# Side-chain swaps in a minibinder against 5-carboxymethyl-2-hydroxymuconate isomerase

The target was 5-carboxymethyl-2-hydroxymuconate isomerase from Alphaproteobacteria, and the binder was a 73-residue helical miniprotein.

Target sequence: MPHCIIEYSKNLQKSIEPSALISVVHQAAIECGLFEPDDIRSRAVAFDDHQIRADKHSFIHVTLRIMIGRSTAQKQQLSREIMAALETLKLSSIIFSVEICDIDQTTYTKVTL

Starting binder: NPLSPAEAYRRDPEGYLARIREAVRRALESKDKAEMRAAIKAISQVQALLDPDSPEYEEFVEMKIRLIKALYQ

This is the structural model for those sequences.
Amino acid sequence: MPHCIIEYSKNLQKSIEPSALISVVHQAAIECGLFEPDDIRSRAVAFDDHQIRADKHSFIHVTLRIMIGRSTAQKQQLSREIMAALETLKLSSIIFSVEICDIDQTTYTKVTL
Amino acid sequence: NPLSPAEAYRRDPEGYLARIREAVRRALESKDKAEMRAAIKAISQVQALLDPDSPEYEEFVEMKIRLIKALYQ
């Protein structure tokens, strides 16, 4: 159910493996304690081109799409704990952002084969 | 048969929270990564038993963030 979607500037690939970035975010989502660990799905996409504030070179933006029903406090916990995990990467000249989005359960469909 | 976390909390809520706070303090002081991970897990378990709007819930979020940051220092 939870989808962790990591968008980042391609220039970070010189500093961190994409699999390590995914693992850090995925583990933080597990440790938050709001989800069954096997339900968490994480992926990353690099952007070849980007523009941000002139004194920064890189970005990571994490979107967590979660099923509706968590409180504001639980969503704030999730965003803060993911942010804390990103800060442990010890990257510099970078902007981190995290957002939590509710999935509309009335239009969501999943099948596991 | 040991009590589940929910049963232990119900029997002595203040004592249960105090034991978790002490485990967090010890983990941060010792800087032992295994103790820090155990404390993170204990916090997440007790948060499932707390009202998310309570001051205790927020207290434990702050402690978990301190542990997360300390694991990689």

The site lay mainly along a target helix running through Ala73, Gln74, Gln77, Arg80, Glu81, Ala84, Glu87 and Thr88, with Glu31 and Cys32 alongside. The binder faced it with helices 3 and 4 and the loop between them.

All structures and binding outcomes here were predicted by computer, and none was measured. Each mutant was compared with the parent sequence, meaning the best design up to that point.

## Leucine in place of Gln47

The binder's Gln47, on helix 3, hydrogen-bonded to the target's Gln77. With leucine introduced there, predicted binding was weakened. Leu47 only grazed Gln77, and although contacts shifted elsewhere, the likely cost was the hydrogen bond, which a hydrocarbon side chain cannot make.

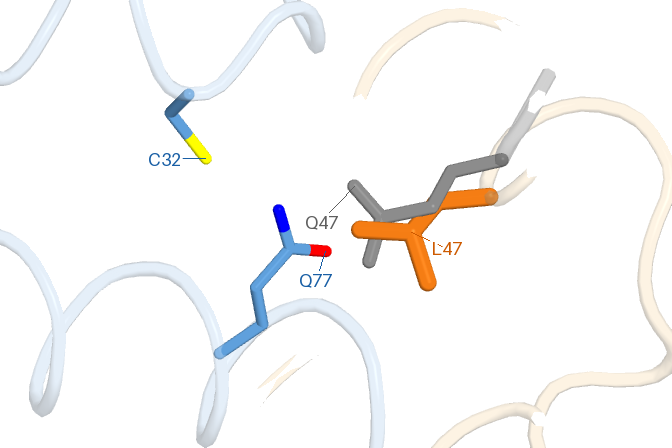
Leucine in place of Gln47 near Cys32 and Gln77, with the old side chain in gray, the new one in orange and target residues in blue. Each close-up shows one of several predicted models, with close polar atoms joined by dashes; the description keeps to bonds found in a majority of the models.

## Histidine in place of Gln47, leucine in place of Tyr57

Gln47 and helix 4's Tyr57 both hydrogen-bonded to the target's Gln77, and the tyrosine also packed against it. Computed affinity after these swaps stood far below the parent's. No reliable binding mode emerged. Disturbing both partners of Gln77 may have been too much, but neither swap could be blamed individually.

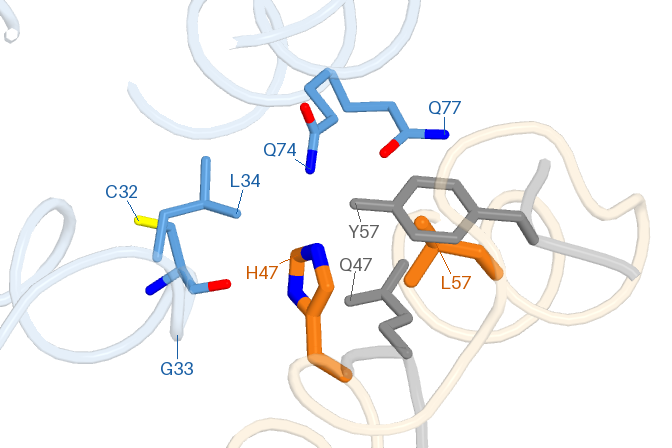
Histidine at 47 and leucine at 57, with the target's Cys32, Gly33, Leu34, Gln74 and Gln77.

## Phenylalanine in place of Pro52

Pro52, in the binder's loop, rested against the target's Gln74. According to the prediction, phenylalanine made the binder much worse at holding the target. The complex could not be modelled with confidence. Proline restricts the backbone, so the swap may have loosened the loop as well as adding awkward bulk.

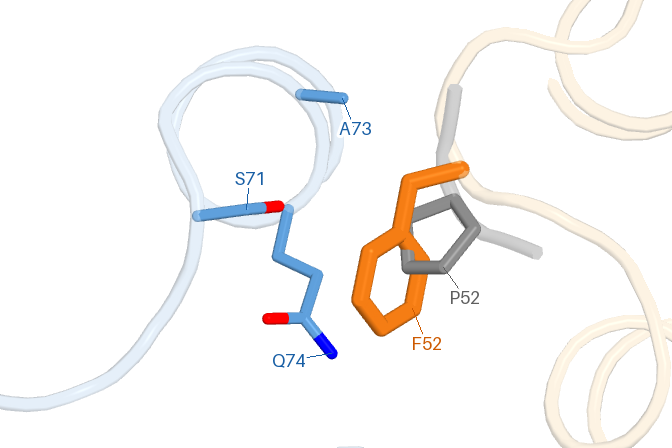
Phenylalanine in place of Pro52, beside the target's Ser71, Ala73 and Gln74.

## Lysine in place of Ile40, aspartate in place of Glu62, valine in place of Ile65

Ile40 on helix 3 packed against the target's Glu31. On helix 4, Glu62 only brushed Arg80, while Ile65 lay against Arg80 and Ala84. When these swaps were introduced, predicted binding improved, and the mutant became the parent sequence.

Lys40 formed a salt bridge with Glu31, Asp62 formed one with Arg80, and Val65 kept the isoleucine's contacts. The binder's Glu58 lost its own bridge to Arg80, while Gln47 gained a hydrogen bond to the target's Glu81. Better charge pairing was a plausible explanation, though no swap was tested alone.

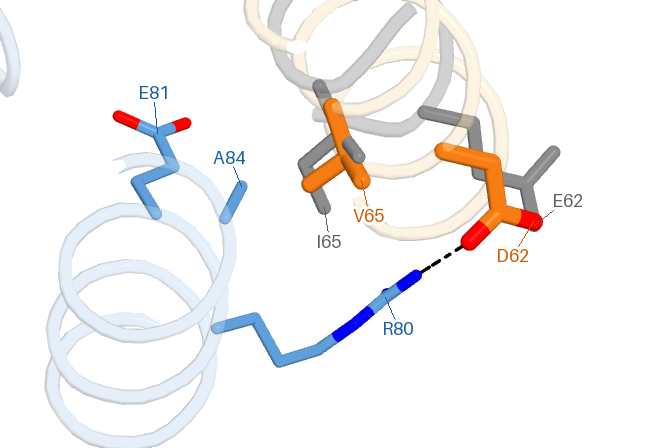
Valine at 65 and aspartate at 62, with the target's Arg80, Glu81 and Ala84.

## Histidine in place of Tyr57, valine in place of Ile68

Tyr57 now lay across the target's Ala73, Gln74 and Gln77, and Ile68, further along helix 4, touched Glu81 and Ala84. Modelled affinity after the swaps fell below that of the parent sequence. His57 kept the hydrogen bond and packing with Gln77 but lost the rest, and Val68 reached only Ala84. The smaller side chains probably covered too little of the target helix.

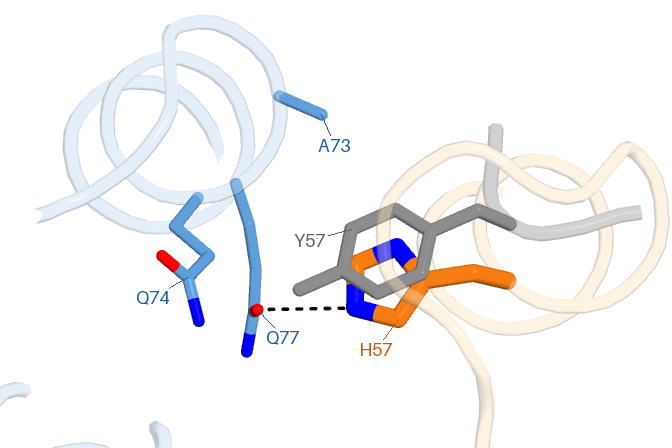
Histidine in place of Tyr57, with the target's Ala73, Gln74 and Gln77.

## Glutamine in place of Glu58, tyrosine in place of Val61, histidine in place of Tyr72

On helix 4, Glu58 had only a marginal contact with the target's Arg80, and Val61 packed against Gln77 and Arg80. Tyr72 leaned on Thr88 and made a backbone hydrogen bond to Lys90. The prediction had this mutant holding the target far less well, with no dependable pose. Crowding by a large ring at 61 was one possibility, but the other swaps could have contributed.

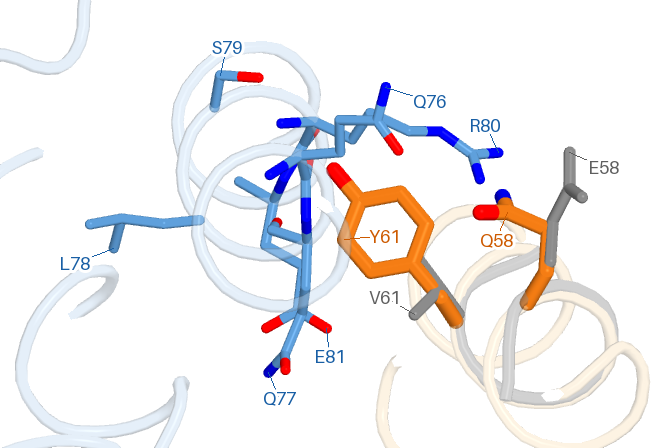
Tyrosine at 61 and glutamine at 58, overlaid on the parent's pose beside target residues Gln76 through Glu81.

## Tyrosine in place of Ile68

The binder's Ile68 sat against the target's Glu81 and Ala84. Introducing tyrosine sharply weakened predicted binding. The mutant found no convincing placement, which suggested that the long, rigid ring did not fit where the isoleucine had.

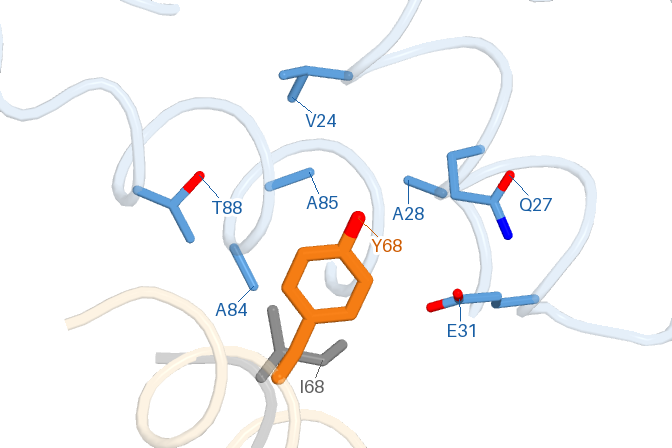
Tyrosine in place of Ile68, among the target's Val24, Gln27, Ala28, Glu31, Ala84, Ala85 and Thr88.

## Threonine in place of Ser44

Ser44 on helix 3 had initially hydrogen-bonded to the backbone of the target's Glu31, but in the current parent it hardly made contact. Computed affinity with threonine stood above the parent's, and the swap was carried forward. Thr44 restored that hydrogen bond, perhaps because its branched side chain held the hydroxyl in a more suitable orientation.

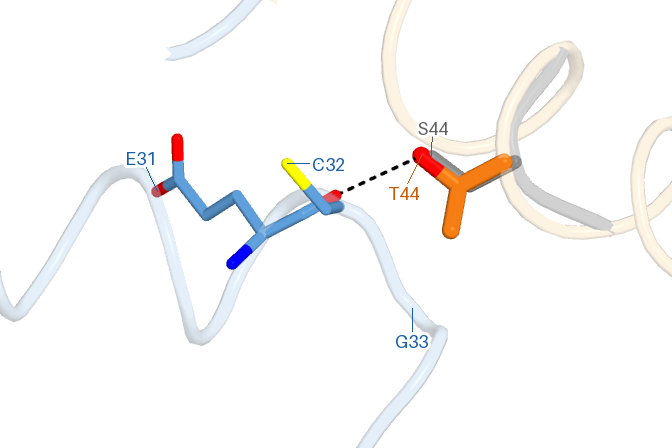
Threonine in place of Ser44, with the target's Glu31, Cys32 and Gly33.

## Arginine in place of Val61

The binder's Val61 nestled against the target's Gln77 and Arg80. By the prediction, arginine left the binder much worse at holding the target, and no trustworthy pose resulted. The position probably had little spare room, as the earlier tyrosine mutant had hinted, and a positive charge beside Arg80 may have added repulsion.

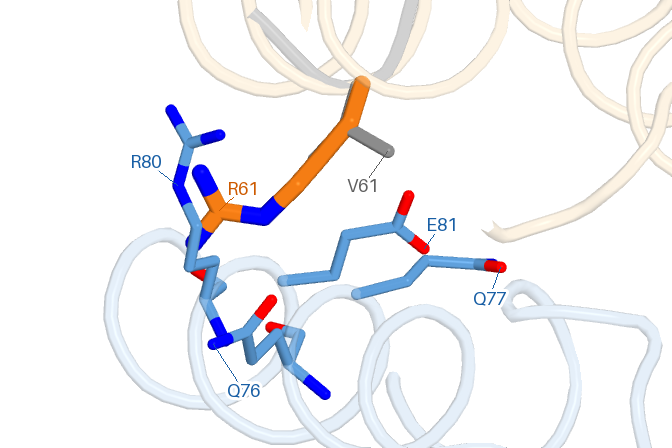
Arginine in place of Val61, overlaid on the parent's pose with the target's Gln76, Gln77, Arg80 and Glu81.

## Histidine in place of Tyr57, lysine in place of Val61, valine in place of Asp62

Tyr57 contacted the target's Ala73 and Gln77, Val61 packed against Gln77 and Arg80, and Asp62 paired with Arg80. With all three replaced, predicted binding was greatly weakened, and the binder's placement became uncertain. Removing an acid while adding a base next to Arg80 was probably unfavorable, although the individual effects could not be separated.

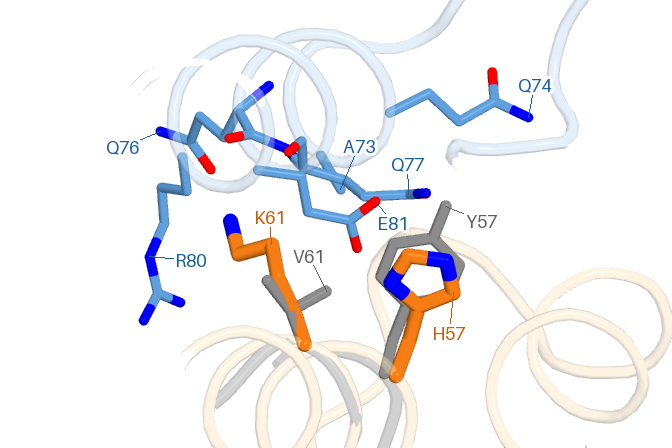
Histidine at 57 and lysine at 61, overlaid on the parent's pose with the target's Ala73, Gln74, Gln76, Gln77, Arg80 and Glu81.

## Glutamate in place of Gln47

The binder's Gln47 hydrogen-bonded to both Gln77 and Glu81 of the target. Expected affinity after the swap stood far below that of the parent sequence. Glu47 still bonded to Gln77 but put a negative charge close to Glu81, and Val61 lost its packing against Arg80. Since the shape hardly changed, repulsion and the loss of the amide donor were the likely causes.

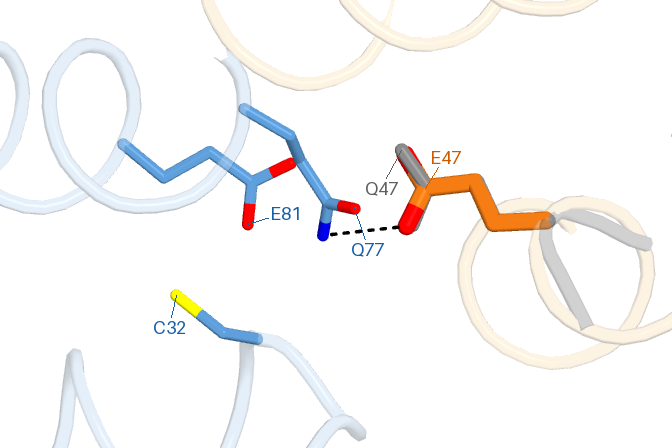
Glutamate in place of Gln47, with the target's Cys32, Gln77 and Glu81.

## Threonine in place of Ile68

Ile68 spanned the target's Glu81 and Ala84. According to the prediction, threonine made the binder worse at holding the target. Like the earlier valine, Thr68 touched only Ala84. Gln47 also lost its bond to Glu81, and Tyr57 its contact with Ala73. With smaller and larger replacements both faring poorly, isoleucine seemed close to the size this spot needed.

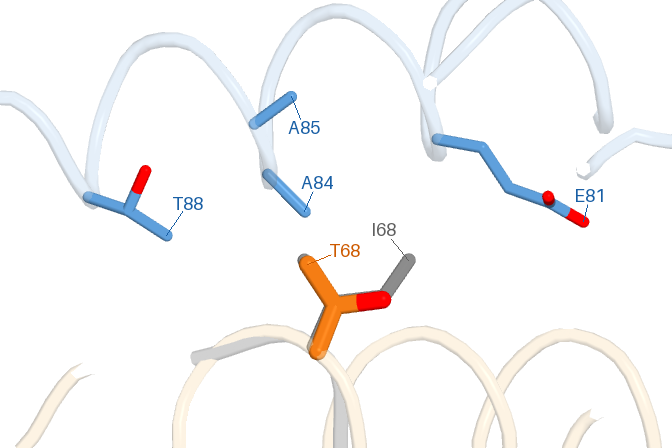
Threonine in place of Ile68, with the target's Glu81, Ala84, Ala85 and Thr88.

## Glycine in place of Pro2, threonine in place of Ser4

Neither residue, both in the binder's N-terminal loop, had a lasting contact with the target. When the swaps were introduced, predicted binding was essentially unchanged. The new residues also stayed clear of the interface, and the parent was kept.

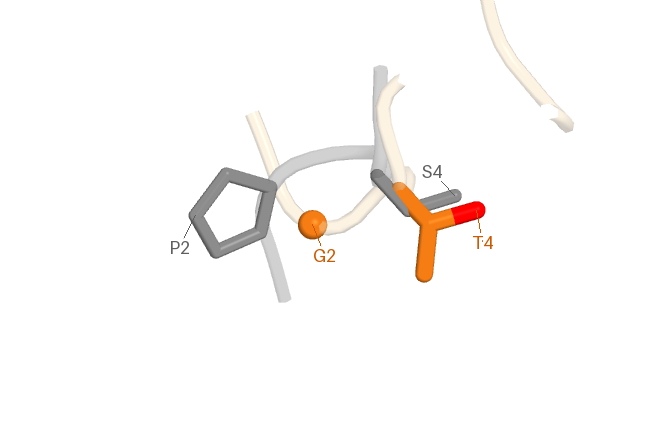
Glycine at 2 and threonine at 4, with no target residue close enough to draw.

## Leucine in place of Met63, alanine in place of Tyr72

On helix 4, Met63 made no consistent target contact, while Tyr72 packed against the target's Thr88. Modelled affinity after these swaps stood above the parent's, and both were carried forward. Ala72 still touched Thr88 and Leu63 stayed out of contact, so the contacts did not explain the gain. The aromatic ring at 72 appeared dispensable, at least alongside Leu63.

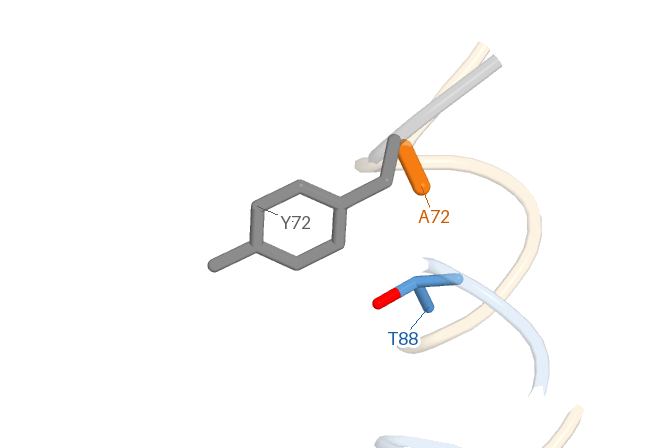
Alanine in place of Tyr72, beside the target's Thr88.

## Leucine in place of Glu35

Glu35, on the binder's helix 3, had no regular partner on the target. The prediction made the leucine mutant no better or worse at holding the target. Leu35 found no partner either, and the swap was not kept.

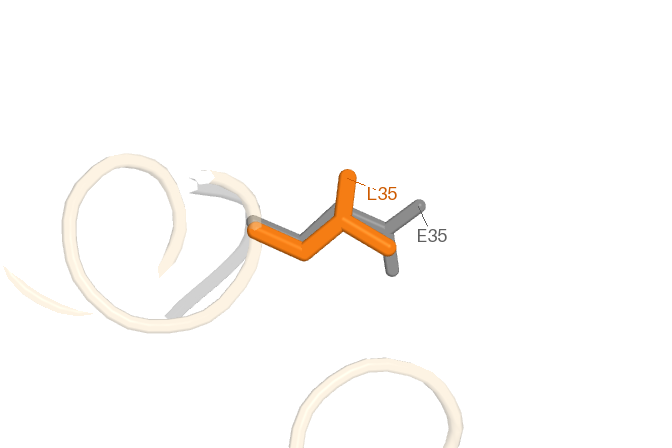
Leucine in place of Glu35, with no target residue near enough to show.

## Serine in place of Asn1, threonine in place of Ser30

Asn1 at the binder's N-terminus and Ser30 on helix 2 both lay outside the interface. Introducing these swaps left computed binding about the same. Neither replacement engaged the target, and the parent sequence stayed.

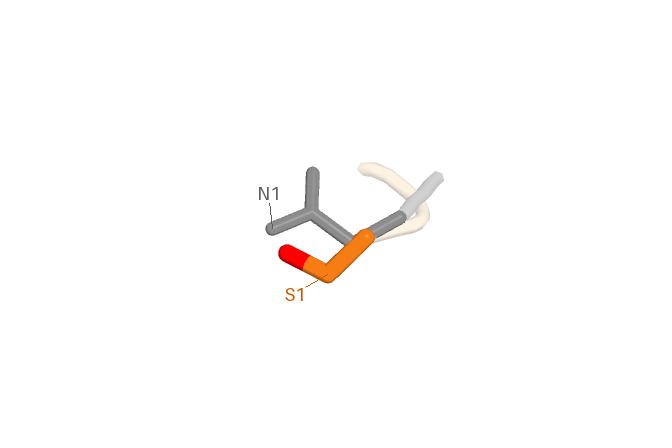
Serine in place of Asn1, with no target residue within drawing range.

## Tyrosine in place of Lys40, asparagine in place of Lys64

Lys40 formed a salt bridge with the target's Glu31. Lys64, on helix 4, hydrogen-bonded to the Glu31 backbone and both packed and paired with Glu81. Predicted affinity after the swaps stood far below the parent's, with no credible bound pose. Leaving both glutamates without their positive partners probably mattered, though each lysine's share was unknown.

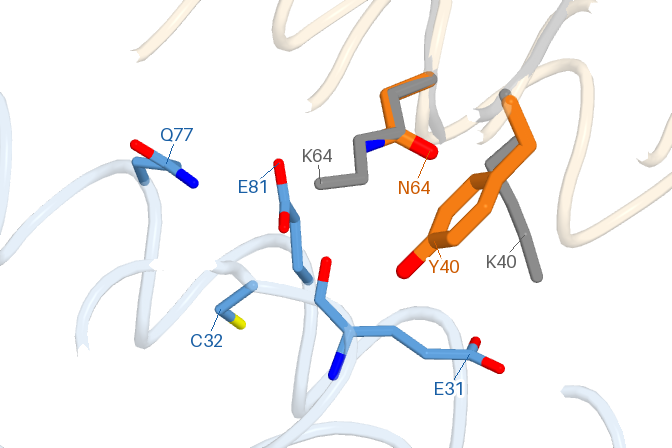
Asparagine at 64 and tyrosine at 40, overlaid on the parent's pose with the target's Glu31, Cys32, Gln77 and Glu81.

## The final design

The best design carried Lys40, Thr44, Asp62, Leu63, Val65 and Ala72. It was predicted to bind far better than the starting sequence, with a confidently modelled interface.

Final binder: NPLSPAEAYRRDPEGYLARIREAVRRALESKDKAEMRAAKKAITQVQALLDPDSPEYEEFVDLKVRLIKALAQ

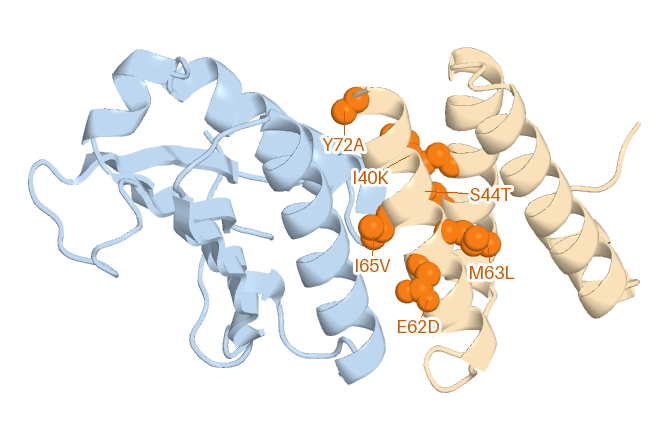
The final complex, with the target in pale blue, the binder in pale orange and side chains that differ from the start as orange spheres.

## What this target wanted from a binder

The predictions favored charges matched to the target's: Lys40 facing Glu31, Lys64 facing Glu81 and Asp62 facing Arg80. The binder's Lys69 also paired with Glu87, though it was never varied. Among polar contacts, they favored threonine at 44 for the Glu31 backbone and a neutral amide at 47 for Gln77 and Glu81.

For packing, the preferred binder had Pro52 against the target's Gln74, Tyr57 across Ala73, Gln74 and Gln77, a compact valine at 61, and isoleucine at 68 reaching Glu81 and Ala84. Valine at 65 and alanine at 72 sufficed against Ala84 and Thr88. Swaps at binder positions 1, 2, 4, 30 and 35 made little predicted difference.

The predictions argued against an acid or a purely hydrophobic residue at 47, a bulky ring at 52 or 68, a smaller side chain at 68, and anything large or positively charged at 61. They also disfavored removing Lys40 and Lys64 together.